Q: What is the target?

A: A bacterial protein with a MerR-type helix-turn-helix domain. The site runs along its C-terminal helix and onto a neighbouring helical patch. All structures and binding changes here are computed, not measured.

Q: The target sequence is: MPETGQNNHDRLEPIPNKRYFTIGEVARLCDLKTHVLRYWEQEFDQIAPVKRSNRRYYQRQDVLVIRQIRSLLHEQGYTISGARQWLSGEQAGDDSARYKQLVRQTITELEDILANLKSF

The starting minibinder is: SAERERKLIRKAEVGLQLESMIRTLKDLDRRMDEAEAAGDKKRERRVLLMMKIIFKEFKPEKKILAAAVEELKAALQ

The two are predicted to dock like this:
């Protein structure tokens, strides 16, 4: 993770390098109450905890998805329906070709910044 | 001097962060190509979601790092 920046994500703890998290850990990492997390599980099928021995465990990718949902709902003003649509990729203009182009353009820009850094 | 040494350490840190971001994006691009070649629509959707999340996270970080590079260039030349 980069140095702490100036956006809302800067208030969140770094995600530990481990495979599984309990609901309490996820709530803390995402700055959410556990009852909110349980509600979002019902509304967003992209949150897919593993259930073992009558316990619910989350993976690192679940934490990232929950943080994105937090951003959409609390920071960007999306409705539940709008956030669900955003996560599914059904928004107008969202497709794999568009994001592949954006990713490739960003790679080029970062490589240019790195080359500039190395020039001095 | 101690100031110059501190700037050189910062330069190295910025370089490592840029390299990490580049590796992350290249991995996502490769994973999308692989999912498409396999015809695995479920994998395609998952990689697409991660592309959207990572792109959103990296956009402000790219600006911060670009500015840091310009500051270091002025200070170390």

How do they fit together?

A: The binder's two helices cover a hydrophobic stripe from target Y99 to F120, with salt bridges along its edges. The second helix also reaches target V65, Q68 and W86. Each mutant alters the binder and is compared with the parent sequence, the best design so far.

Q: How does I54->L alter the way the binder recognises the target?

A: Predicted recognition improves, and this mutant becomes the parent sequence. I54 has no stable partner, whereas leucine grazes target L64, and binder K62 gains contact with target I113. Leucine's shape may suit the helix better, but such small changes explain little.

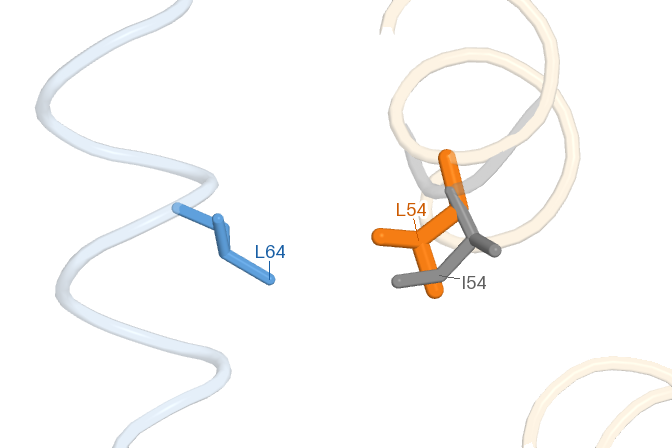
I54->L near target L64, with the old side chain gray, the new one orange and target residues blue. These views use one predicted model apiece and draw its polar contacts as dashes; the text follows the consensus of the predictions, so the two can differ.

Q: Good or bad for binding: L18->I?

A: Neither, in the prediction, so L18 stays. This first-helix position keeps target L114 and trades I113 for L110, apparently one hydrophobic contact for an equivalent one.

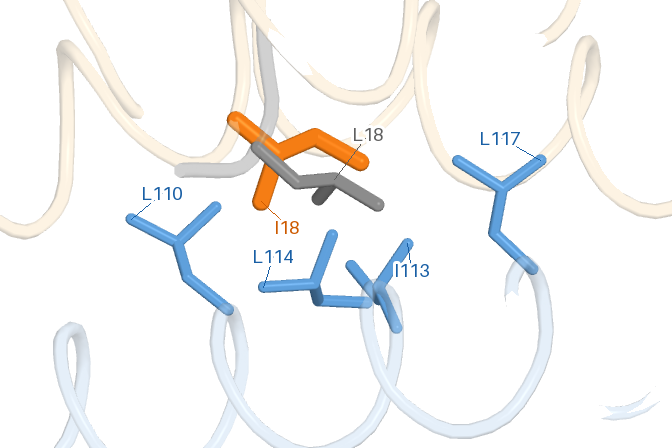
L18->I beside target L110, I113 and L114.

Q: What happens to affinity when L48->V + K62->Q is introduced?

A: Predicted affinity falls. The shorter valine keeps target S96 but loses D95 and Y99. Glutamine turns a salt bridge with target E109 into a hydrogen bond and loses I113. Binder K52 also loses its hydrogen bond to the target W86 backbone. Either mutation could be responsible.

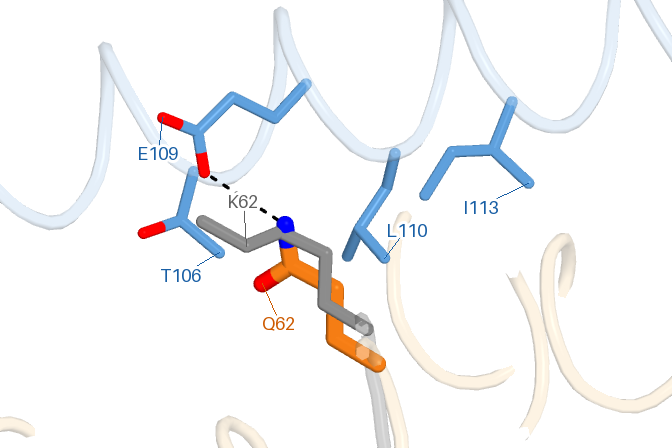
K62->Q beside target E109, L110 and I113.

Q: Would E19->A + E70->K outcompete the parent sequence?

A: Plausibly not; they are modelled as evenly matched. Alanine gives up contact with target L114 and a salt bridge to K118, while lysine drops the hydrogen bond to target N116. These edge contacts seem dispensable, and neither mutation is kept.

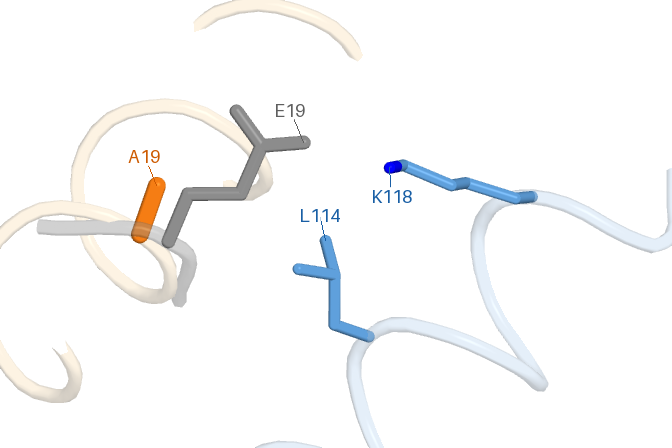
E19->A near target L114 and K118.

Q: Does I53->V improve affinity?

A: No, predicted affinity drops. Isoleucine rests against target L64, V65 and Q68; valine, one carbon smaller, loses V65. The bond from binder K52 to the target W86 backbone goes too, despite a new salt bridge to D95. The patch probably needs the extra bulk.

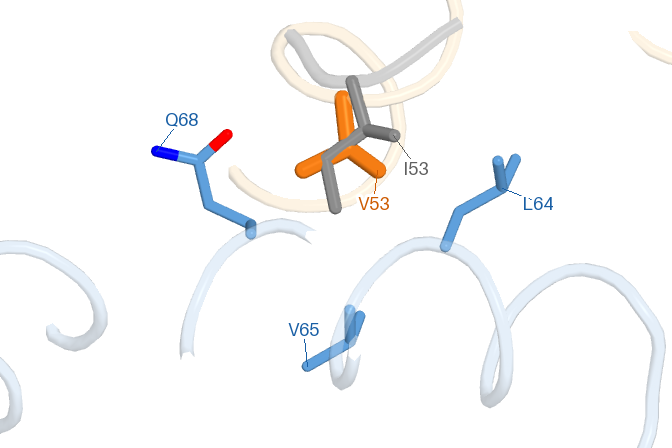
I53->V among target L64, V65 and Q68.

Q: Is D33->P + M50->L better, worse or the same for binding?

A: The same, as computed, so it is set aside. Leucine touches target Q61 as methionine does. Proline removes salt bridges to target K100 and R104 and usually strains a helix, so the contacts leave this tolerance unexplained.

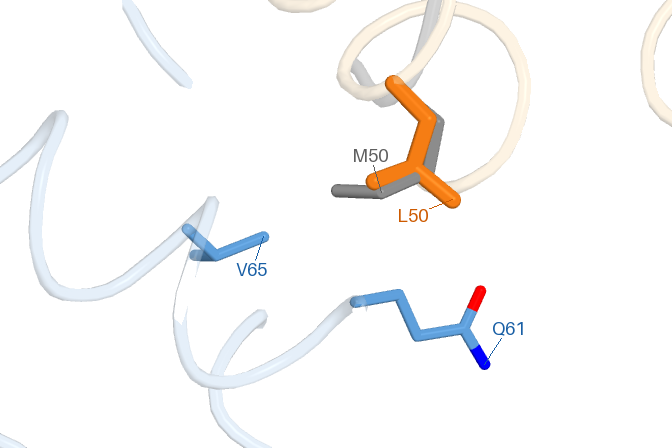
M50->L near target Q61 and V65.

Q: How does R31->K + K52->M affect recognition?

A: Predicted recognition worsens. Position 31 loses only a faint contact with target Q61. Methionine still lies against target W86 and Y99 and adds A92, but lacks lysine's amino group for bonding to the W86 backbone. That is the likelier cause, though the pairing prevents certainty.

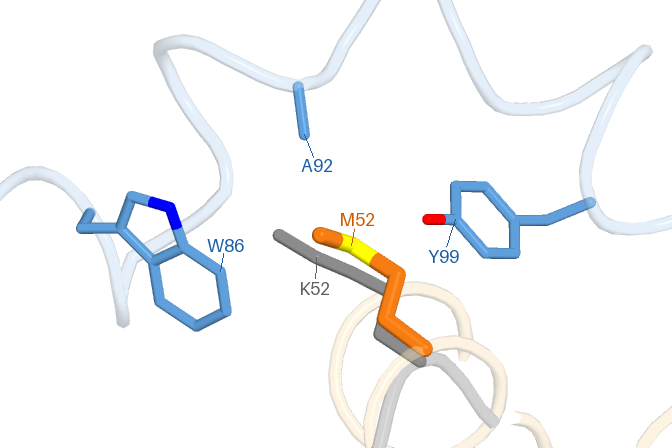
K52->M beside target W86, A92 and Y99.

Q: Is K26->E + E70->D good or bad for binding?

A: Neither is the prediction, and the parent sequence stands. Position 26 loses target I107 and swaps its salt bridge with E111 for nearby like charges. The shorter D70 only brushes target N116. A new salt bridge from binder K52 to target D94 may compensate.

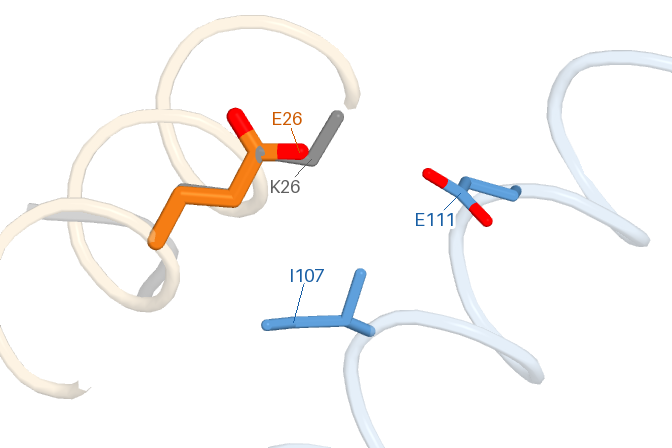
K26->E near target I107 and E111.

Q: What happens to affinity with M32->D?

A: Predicted affinity holds steady, so M32 stays. Methionine leans against target K100, whereas aspartate forms a salt bridge with it. Binder D29 also pairs with that lysine while binder E36 lets go, suggesting that the acids merely exchange roles.

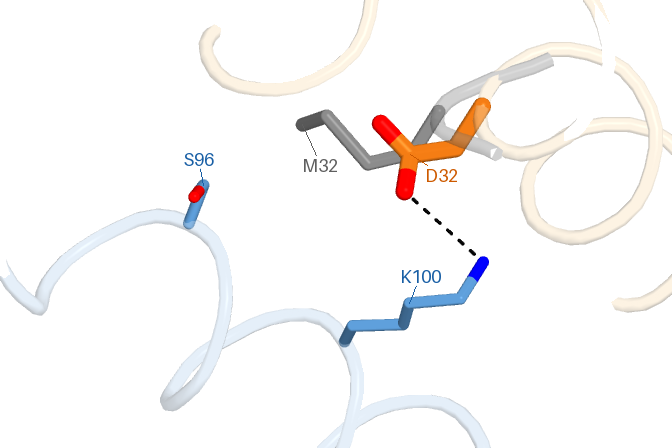
M32->D near target S96 and K100.

Q: Would R46->K outcompete the parent sequence?

A: Probably not; the models look evenly matched, and R46 stays. Arginine bonds to the target Q46 backbone and pairs with D62, while lysine holds neither. Those links may matter little, or be offset as binder K52 gains target D94 and binder L54 settles against target L64.

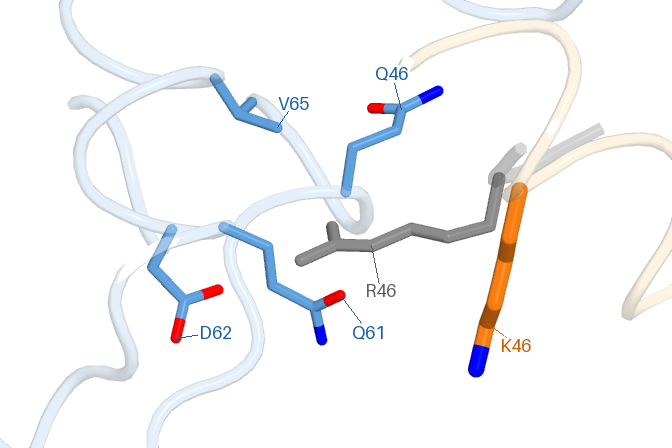
R46->K near target Q46, Q61 and D62.

Q: Does M32->Y + M51->E improve affinity?

A: No, computed affinity drops. Tyrosine keeps target K100 and adds a hydrogen bond to S96. Glutamate retains only V103 of methionine's target partners, losing Y99 and K100. A charge in this hydrophobic spot is a plausible cause, although it is not tested alone.

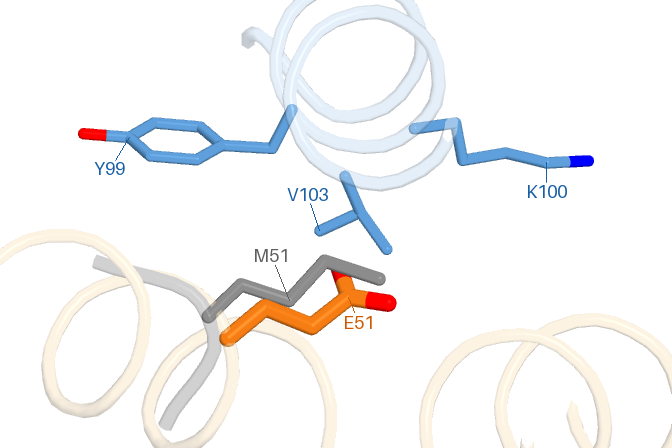
M51->E beside target Y99, K100 and V103.

Q: Is E57->D + E70->R better, worse or the same?

A: Worse, by prediction. Aspartate sits closer to target L64 and gains a salt bridge to R60. Arginine loses the bond to target N116, but that loss is tolerated with lysine here. More suggestively, binder R46 and K52 lose their bonds to the target backbone; which mutation causes this is unclear.

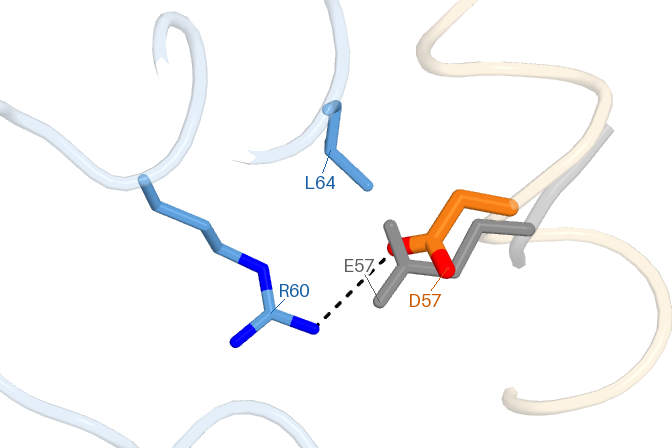
E57->D beside target R60 and L64.

Q: How does I22->Y alter recognition?

A: Predicted recognition is unchanged, so I22 stays. The ring keeps target L110 and E111, adds I107 and L114, and hydrogen-bonds to E111. However, binder V14, K26 and D33 each lose a contact, perhaps cancelling the gain.

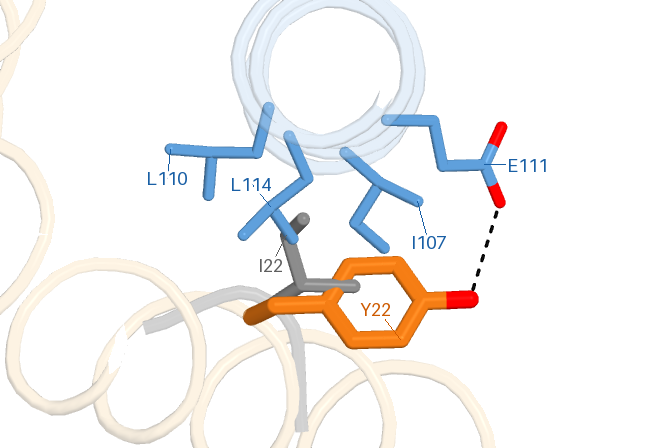
I22->Y among target I107, L110, E111 and L114.

Q: Good or bad for binding: M50->H + L72->M?

A: Bad, in the model. Histidine keeps target Q61 and bonds to the Q46 backbone, while methionine preserves contact with target F120. Binder R46 and K52 again lose their bonds to the target backbone. Histidine may disturb that region, but its effect is not isolated.

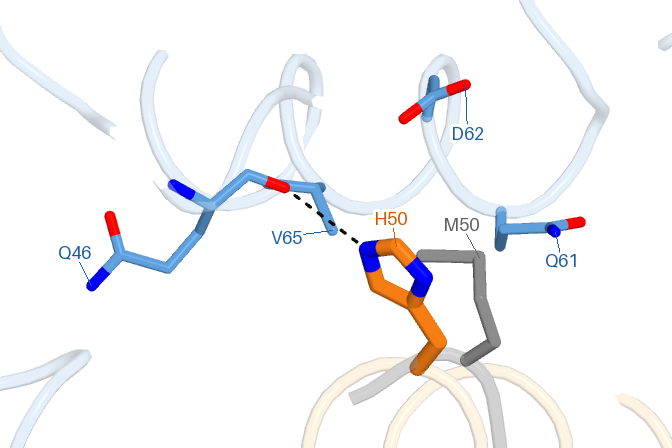
M50->H near target Q46, Q61 and D62.

Q: What happens to affinity when F55->Y + P60->K is introduced?

A: Predicted affinity rises, making this the parent sequence. Tyrosine keeps target L102 but loses Y99, and neither residue at binder position 60 has a steady partner. Binder M32 gains target S96, and binder L48 and K52 reach target D94. Removing a proline may steady the second helix, though the credit cannot be divided.

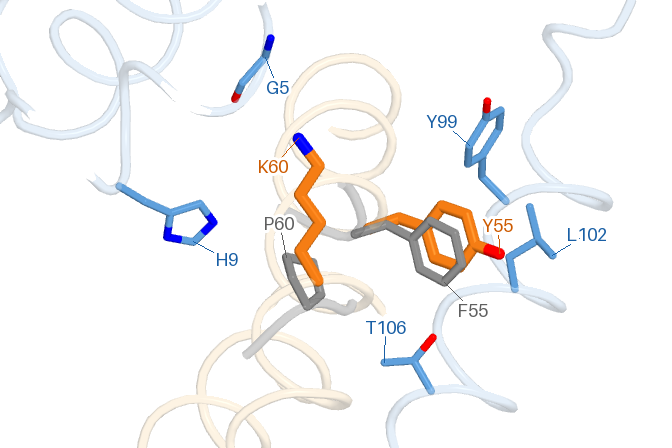
F55->Y + P60->K with target Y99, L102 and T106.

Q: Would I53->V + Q77->R outcompete the parent sequence?

A: No, it is predicted to lose. Valine touches target L64 and Q68 but gives up V65 and W86, and the terminal arginine loses target F120. Valine's earlier result makes it the main suspect, though arginine may contribute.

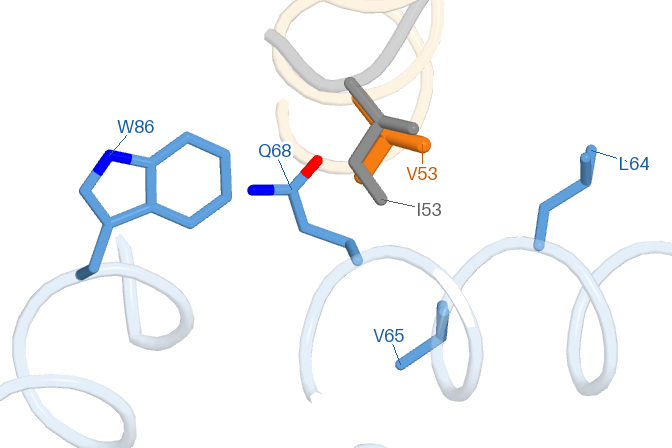
I53->V among target L64, V65, Q68 and W86.

Q: Does K26->R + K56->P improve affinity?

A: Yes, predicted affinity improves, and both are carried forward. Arginine keeps lysine's contact with target I107 and its salt bridge to E111. Proline loses a faint touch on target Q76. The contacts do not explain the gain, and neither mutation can be credited alone.

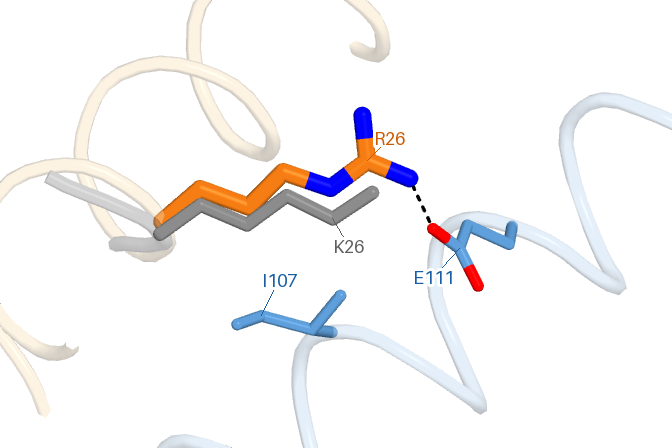
K26->R beside target I107 and E111.

Q: Which design is best overall?

A: The one carrying K26->R + I54->L + F55->Y + K56->P + P60->K. It is predicted to bind far better than the start, with a confidently modelled interface.

Its sequence is: SAERERKLIRKAEVGLQLESMIRTLRDLDRRMDEAEAAGDKKRERRVLLMMKILYPEFKKEKKILAAAVEELKAALQ

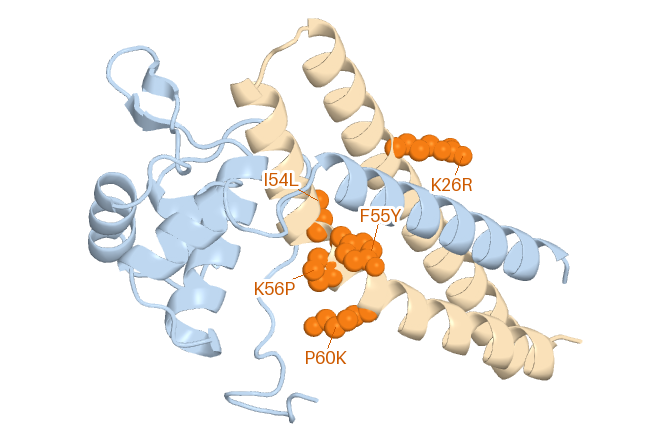
The final complex, with the target pale blue, the binder pale orange and side chains that differ from the start as orange spheres.

Q: What does this target want from a binder?

A: The predictions favor hydrophobic cover along the target's long helix, supplied by binder L18, M21, I22, L25, V69, L72 and L76, although most of these are not varied. Near target V65, W86 and Y99, they favor isoleucine at binder position 53 and leucine at 54, and probably L48, M51 and a K52 that bonds to the W86 backbone. Binder K62 complements target E109. The pair Y55 and K60 is favored, as is R26 with P56.

Several edge salt bridges look negotiable, including those of binder E19, D33 and R46. The predictions argue most clearly against shrinking I53 to valine, and more tentatively against shortening L48, putting an acid at 51, or removing the charge at 52 or 62.